A phenylalanine on a helix of the target, bacterial ribosome-binding factor A, marked this binding site. Small and hydrophobic residues surrounded it, with glutamates farther out. The binder was an antibody Fv. All structures here were modeled, so every effect on binding drawn from them should be read as a prediction rather than a measurement.

Target sequence: MAIQRTDRLNSLLKEVISEVIRRDVRNPYVTELVTVTRVQISRDLRYAKVFISIIGSEQAKVETIEALNSAAGFIAVNASQKVVMRYFPELNFKLDDSVDKHMRIEELLGKITKERESRQGDNSDQLEQEP

Starting design: VH: QVQLVQSGAEVKKPGASVKVSCKASGYNITTPFINWMRQAPGQGLEWMGWILLALEMKKYADKFQGRVTFTLDTSISTAYMELSRLRSDDTAVYYCARPGKGGLDGLGYWGQGTLVTVSS VL: DVVMTQSPLSLPVTLGQPASISCRSSQSLLDMRGNNYLHWYLQKPGQSPQLLIYKASNRASGVPDRFSGSGSGTDFTLKISRVEAEDVGVYYCMQNLQGPYTFGQGTKLEIK

The predicted pose of the binder on its target:
């Protein structure tokens, strides 16, 4: 029976990276508004995408992801000290905007529903899908 | 084009403080680590610490703990290093620097340096 | 603190000849990711330091391919395959695996 080792690695990495962020990042507004939602390690185990949910403006999200990536080496060194692994991947932080997309979709549908009460509305077709 | 432009040379007496500025262009100063180094005349480089404002992270080398403060003014994209209770052996060129585009590797961008002379 | 020791401290070289600079750290600079947190800088006369090599062997943008870095753990080497006049200055190795970040003493390269 083959066991997906990457699923276990992804869960372990999520736990230790979240711990480093909570302990070493001193900005309480960041630590309260930032959540590691999932980790996706590459098949060769050399790279990991770390998905981050951020509550805030679009500018704040961009700045936070840039700051996390600027600190990625520091976070990786600290996280690697908390695990027993032969190899720890390079980290790349990415925005997980799935929650915000749902909120935007609901807001857009609400506006479109009100507008469509009196006539045809075409604004509802602007919902974004990820490639 | 990333650039770091530092404030001009200063002459101070022992016991005073100095505040060196480092103005950034071509990137958001709140996101990268801004490192501070110094170089005494005819000597090598010495790391003083770094700041990353967006995460409220700072690190001071133990040697400078209690005498140095790193700050940012994001409205003018300017980092500051303030060193207090100056001594004659604080005479040095002070540099700001940040990592390059490839992420967190090495210090790819340096300011031009600021000479601080402490003399009685 | 991690002590960084360079040799030689003075390196007179004939134009067009190779040069080699050694850097030894008191502790391993290799992490679990397989990266060596050792970087090389050149400080030309009257200028700020400039990054040449990062993570032991990676050439920084715009650095000529006559510069190369090698080594792992505690022993590192910067090589210049063919020295040019513009290579004059002081070379520093630096580690940033552990705070405080530390530099070697510098190697002054001169054309003789």
């Amino acid at each position: 029976m083959a066991i997906q080792r990457t699923d276990r690695l992804n869960s372990l990495l999520k736990e230790v990276i979240s711990e480093v962020i909570r302990r070493d990042v001193r900005n309480p507004y960041v630590t309260e508004l930032v959540t590691v939602t999932r980790v996706q390690i590459s098949r060769d185990l050399r790279y990991a995408k770390v998905f981050i949910s951020i509550i805030g403006s679009e500018q704040a999200k961009v700045e936070t992801i840039e700051a996390l990536n600027s600190a990625a080496g520091f976070i990786a060194v600290n996280a690697s000290q908390k695990v027993v692994m032969r190899y720890f991947p390079e980290l790349n932080f990415k925005l997980d905007d799935s929650v915000d997309k749902h909120m935007r979709i609901e807001e857009l549908l609400g506006k479109i529903t009100k507008e469509r009460e009196s006539r045809q509305g075409d604004n509802s077709d602007q919902l974004e899908q990820e490639p | 084009q990333v650039q770091l432009v530092q404030s001009g040379a200063e002459v101070k007496k022992p016991g005073a403080s100095v505040k060196v500025s480092c103005k950034a262009s071509g990137y958001n100063i709140t996101t990268p680590f801004i490192n501070w180094m110094r170089q005494a005349p005819g000597q090598g480089l010495e790391w003083m610490g770094w700041i990353l404002l967006a995460l409220e992270m700072k690190k001071y080398a133990d040697k400078f703990q209690g005498r140095v403060t790193f700050t940012l003014d994001t409205s003018i994209s300017t980092a500051y290093m303030e060193l207090s209770r100056l001594r004659s052996d604080d005479t040095a060129v002070y540099y700001c620097a940040r990592p390059g585009k490839g992420g967190l590797d090495g210090l790819g961008y340096w300011g031009q340096g600021t000479l601080v002379t402490v003399s009685s | 603190d991690v002590v960084m020791t360079q040799s030689p401290l003075s390196l007179p070289v004939t134009l067009g000849q190779p040069a080699s600079i050694s850097c030894r750290s008191s502790q391993s600079l290799l992490d679990m990711r397989g990266n060596n947190y050792l970087h090389w800088y050149l400080q030309k006369p009257g200028q700020s330091p400039q990054l040449l090599i990062y993570k032991a062997s990676n050439r920084a943008s715009g650095v000529p391919d006559r510069f190369s870095g090698s080594g792992s753990g505690t022993d590192f080497t910067l090589k210049i395959s063919r020295v040019e006049a513009e290579d004059v200055g002081v070379y520093y190795c630096m580690q940033n695996l552990q705070g405080p970040y530390t530099f070697g003493q510098g190697t002054k390269l001169e054309i003789k």

Binder residues carry HC for the heavy chain or LC for the light chain, and unprefixed residues belong to the target. Numbering is sequential along each chain. At the start, HC W50 and HC M57 lay against the phenylalanine, F74, while the light chain reached V77, S80 and E90. Each trial was compared with the parent, the best design up to that point.

Trial 1, LC N35D, was expected to reduce affinity. The asparagine had formed a hydrogen bond with E90, and the variant could not be placed reliably on the target. Aspartate lacks the amide's hydrogen-bond donor and carries a negative charge, so repulsion from the glutamate was a plausible cause.

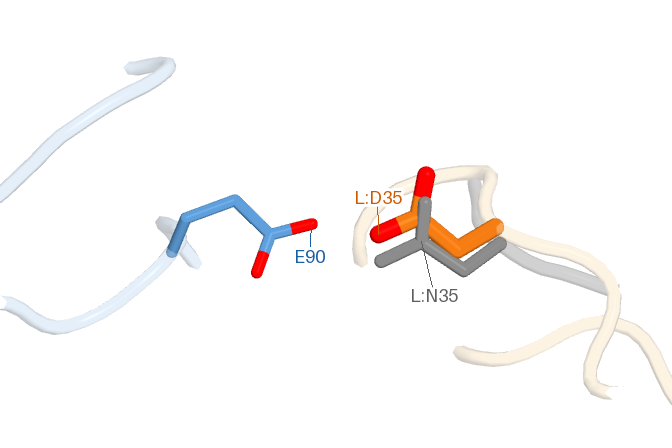
LC N35D near E90, overlaid on the parent's pose, with the old side chain in gray, the new one in orange and the target in blue. Here and below, any dashes link polar atoms that lie close in one sampled model; the text counts only contacts that most of the models share.

In trial 2, HC L104V gave a variant expected to be a weaker binder. The leucine, in CDR-H3, had rested on G73, where the lack of a side chain exposes the helix backbone. No dependable pose emerged with valine, which is shorter and may have failed to reach that surface.

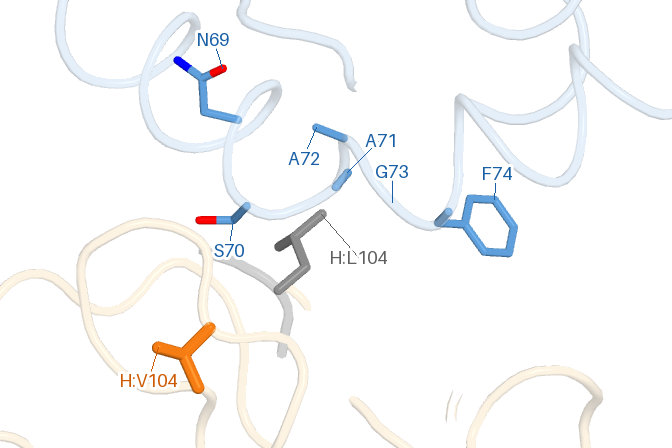
HC L104V overlaid on the parent's pose, beside target residues N69 to F74.

Trial 3, HC L104E, made the design less likely to bind, by the model. Its position on the target was again uncertain. Covering G73 with a carboxylate would probably cost favorable interactions with water, so the two substitutions together suggested that both leucine's shape and its nonpolar character mattered.

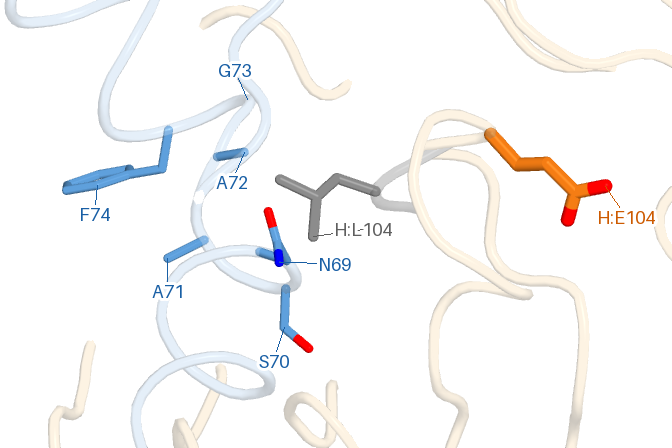
HC L104E overlaid on the parent's pose, near S70, G73 and F74.

HC A54S, in trial 4, was expected to lower affinity. The alanine, in CDR-H2, had made a backbone hydrogen bond to N27. Serine could in principle do the same, and with no trustworthy model of the new complex, the contacts left the loss unexplained.

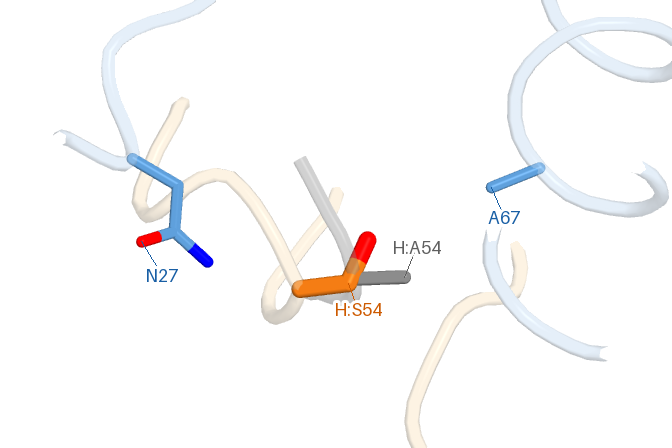
HC A54S overlaid on the parent's pose, with N27 and A67.

Trial 5 introduced HC N28R, which was expected to enhance affinity. The asparagine, in CDR-H1, had no consistent contact with the target, whereas arginine lay against E63 and formed salt bridges with E63 and E66. Its length and positive charge appeared to suit this acidic stretch of helix. HC F33 also gained contact with F74, and the variant became the parent.

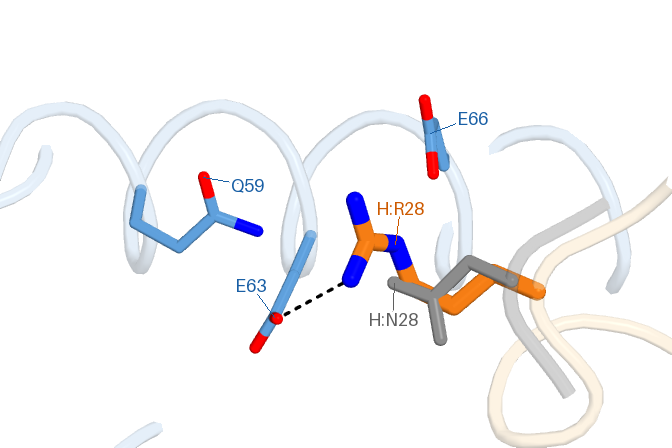
HC N28R with target residues Q59, E63 and E66.

With HC E56G, trial 6 produced a design expected to be a much stronger binder. The glutamate had leaned on the target loop at R26 and N27, which glycine only grazed. Elsewhere, HC T30 gained a hydrogen bond to E63, and HC T31 and HC A54 came against that glutamate too. HC R28 lost its salt bridge to E63, and HC G102 lost a backbone hydrogen bond to F74. Glycine's small size and flexibility may have let the heavy chain settle more favorably. The mutation was carried forward alongside HC N28R.

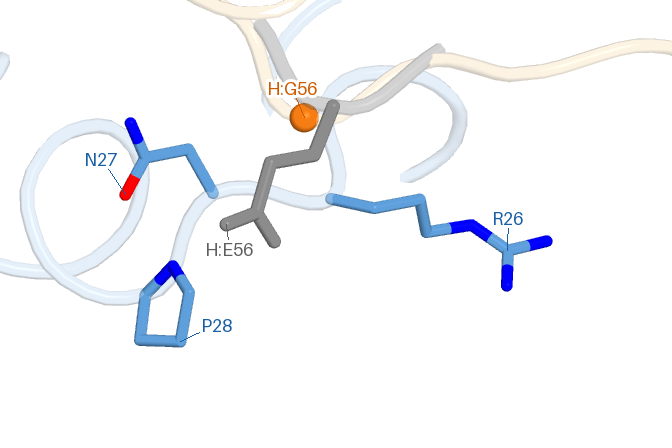
HC E56G beside R26, N27 and P28.

Trial 7, HC M57V, was expected to reduce affinity sharply. Methionine had spanned V25 and F74, linking a target loop to the helix, and the valine variant had no reliable placement. A short, branched side chain probably could not bridge the same gap.

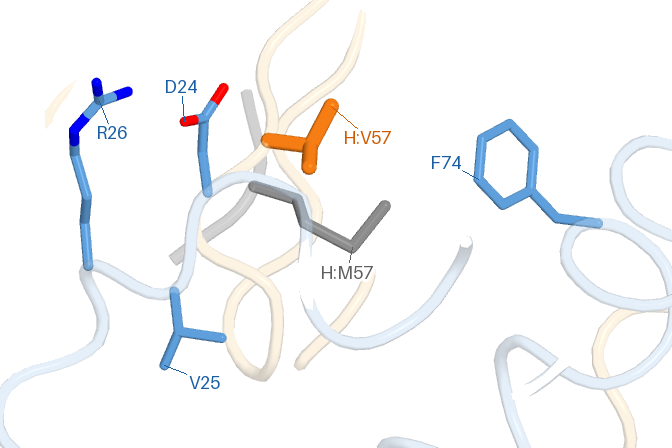
HC M57V with D24, V25, R26 and F74.

After HC W50P in trial 8, the design was far less likely to bind, by the model. Tryptophan had pressed against F74, and no convincing complex was found with proline. The mutation removed a broad aromatic surface and may also have distorted the strand leading into CDR-H2.

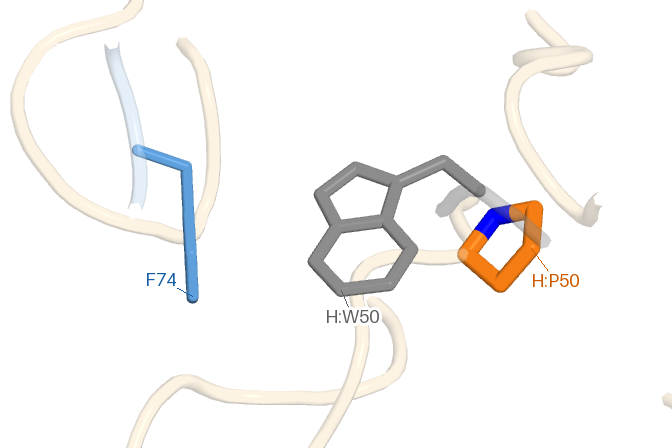
HC W50P overlaid on the parent's pose, next to F74.

Trial 9 tested HC T31H, and the variant was expected to be a much weaker binder. Threonine had fitted against E63, E66 and A67, with a hydrogen bond to E66 and a backbone hydrogen bond to S70. Histidine kept much of this but lost the E63 contact and the bond to E66. HC T30 and HC A54 also lost their interactions with E63, and HC L55 its contact with V25, suggesting that the ring displaced neighboring loops.

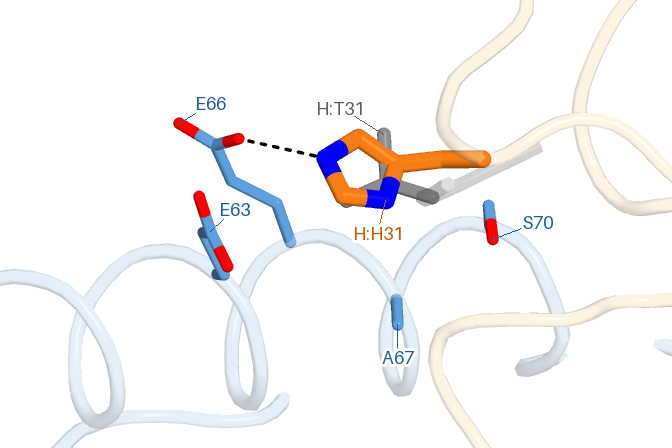
HC T31H among E63, E66, A67 and S70.

HC G102S, in trial 10, was expected to leave affinity about unchanged. The glycine, in CDR-H3, had only brushed N69 and S70, and serine made similarly faint contact with S70 and G73. The hydroxyl seemed to add little, and the parent was retained.

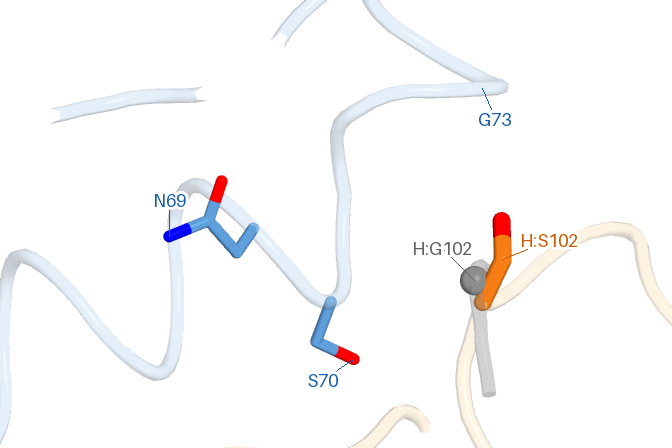
HC G102S near N69, S70 and G73.

In trial 11, LC M32S was expected to reduce affinity greatly. The methionine, in CDR-L1, had rested on S80, while serine merely skimmed S80 and the loop from M85 to F88. Across the interface, the HC R28 salt bridge to E66 disappeared, as did the hydrogen bonds from HC T30 to E63 and HC T31 to S70. Losing the long side chain may have shifted the whole Fv.

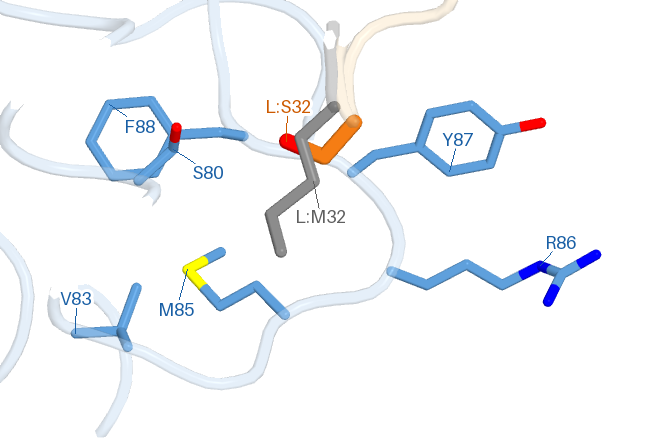
LC M32S with S80, V83 and the target loop from M85 to F88.

A much weaker binder was expected from HC T31F in trial 12. In place of threonine's close contacts and hydrogen bonds, phenylalanine managed only a glancing touch on E63. HC T30 and HC A54 lost their hold on E63, and HC F33 came away from F74. As with histidine, the likely problem was a ring in a space suited to a small polar residue.

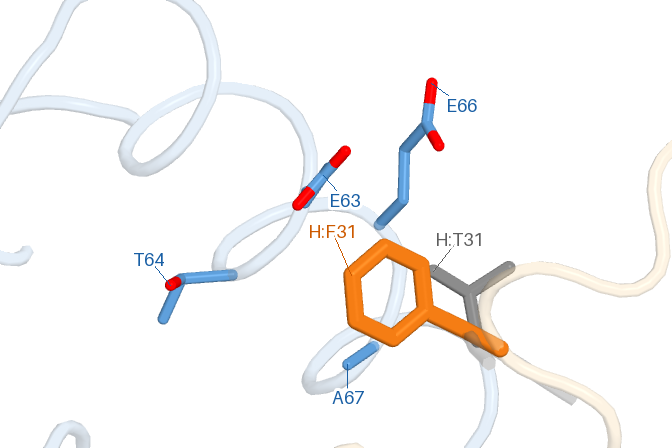
HC T31F beside E63, T64, E66 and A67.

Trial 13, LC L97Q, left the design far less likely to bind, by the model. The leucine, in CDR-L3, had made hydrophobic contact with V77, and the variant's pose could not be established. Glutamine's polar amide was presumably a poor match for a valine side chain, which offers no hydrogen-bond partner.

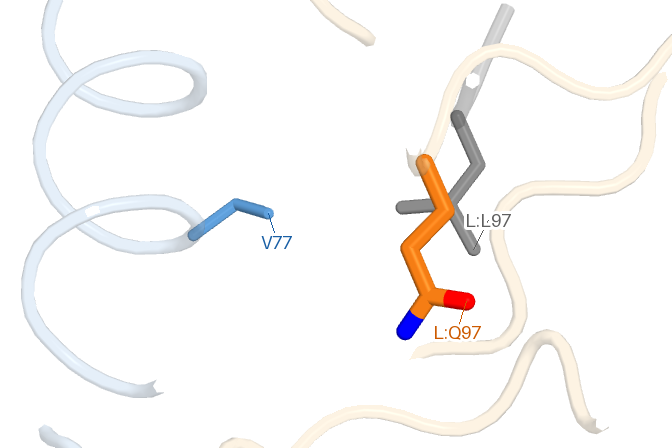
LC L97Q next to V77.

Trial 14 brought HC G102A, which was expected to reduce affinity substantially. Alanine, like glycine, made only marginal contact with N69 and S70, so the contacts did not explain the result. Nor did simple crowding, since the larger serine had been tolerated in the same parent.

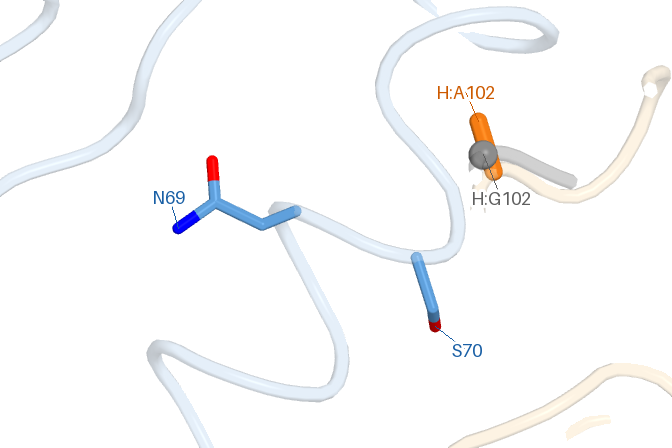
HC G102A near N69 and S70.

In trial 15, HC P32Y made the design more likely to bind, by the model. Proline had scarcely reached S70, whereas tyrosine lay against it. HC G102 gained backbone-to-backbone hydrogen bonds with S70 and F74, although HC T30 and HC A54 lost their interactions with E63, and LC R33 no longer rested on E90. The aromatic ring, or release from proline's rigidity, may have helped seat the neighboring CDR-H3 on the helix. This variant became the parent.

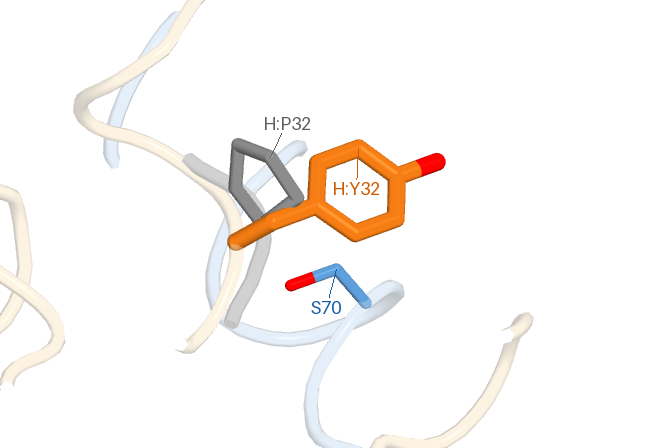
HC P32Y beside S70.

Trial 16 applied LC M32S to the new parent, and affinity was expected to stay about the same. Methionine had now been touching S80, M85 and F88, and serine replaced that packing with a hydrogen bond to S80. Unlike in trial 11, no heavy-chain contacts were lost. The new bond, or a better-seated heavy chain, may have compensated, illustrating how a mutation's effect can depend on its background. The parent kept its methionine.

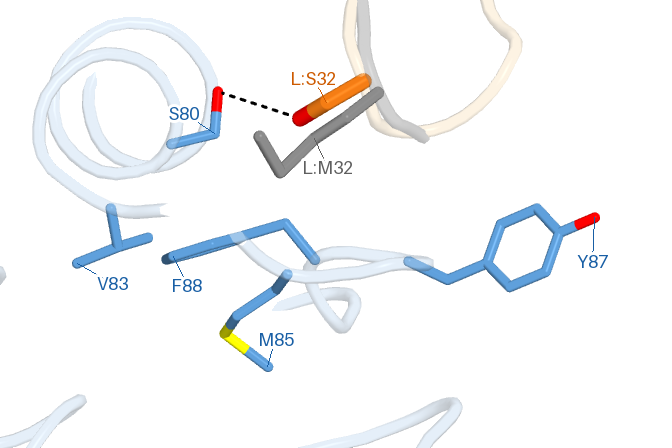
LC M32S with S80, V83, M85, Y87 and F88.

Trial 17 repeated HC M57V, giving a variant expected to be a weaker binder. Methionine had touched D24, V25 and F74, and valine kept D24 and V25 but lost F74. The penalty was smaller than in trial 7, but both results pointed to a need for reach at this position.

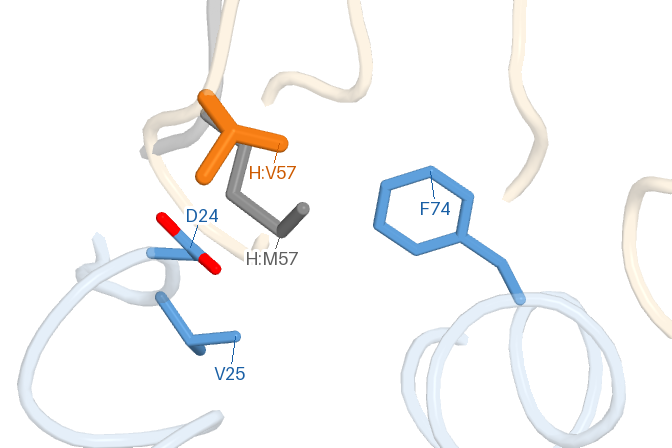
HC M57V with D24, V25 and F74.

The best design overall came from trial 15 and carried HC N28R + HC P32Y + HC E56G. It was expected to be a much stronger binder than the starting design, and its interface was modeled with confidence.

Final design: VH: QVQLVQSGAEVKKPGASVKVSCKASGYRITTYFINWMRQAPGQGLEWMGWILLALGMKKYADKFQGRVTFTLDTSISTAYMELSRLRSDDTAVYYCARPGKGGLDGLGYWGQGTLVTVSS VL: DVVMTQSPLSLPVTLGQPASISCRSSQSLLDMRGNNYLHWYLQKPGQSPQLLIYKASNRASGVPDRFSGSGSGTDFTLKISRVEAEDVGVYYCMQNLQGPYTFGQGTKLEIK

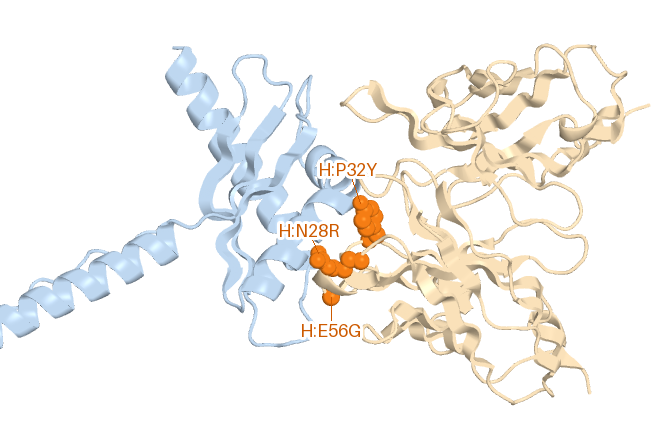
The final complex, with the target in pale blue, the binder in pale orange and the side chains that differ from the start as orange spheres.

For this target, the predictions favored a hydrophobic center over F74 and V77. Aromatic HC F33 and HC W50 met F74, while the long HC M57 linked it to V25. HC L104 covered G73, F74 and V77, and LC Y37 and LC L97 also rested on V77.

Around that center, they favored a long, positive side chain at HC 28 facing E63 and E66, a small hydrogen-bonding threonine at HC 31, and tyrosine at HC 32 against S70. Glycine was preferred to glutamate at HC 56, where the final model showed a backbone hydrogen bond to R26. HC G102 and HC G103 likewise bonded to the target helix through their backbones. Methionine was the safer choice at LC 32, with serine tolerated only once HC Y32 was present.

The predictions argued against shortening the central hydrophobic side chains or making them polar, against rings at HC 31, and against aspartate at LC 35 near E90. Serine at HC 54 and alanine at HC 102 were also disfavored, for reasons the contacts did not reveal.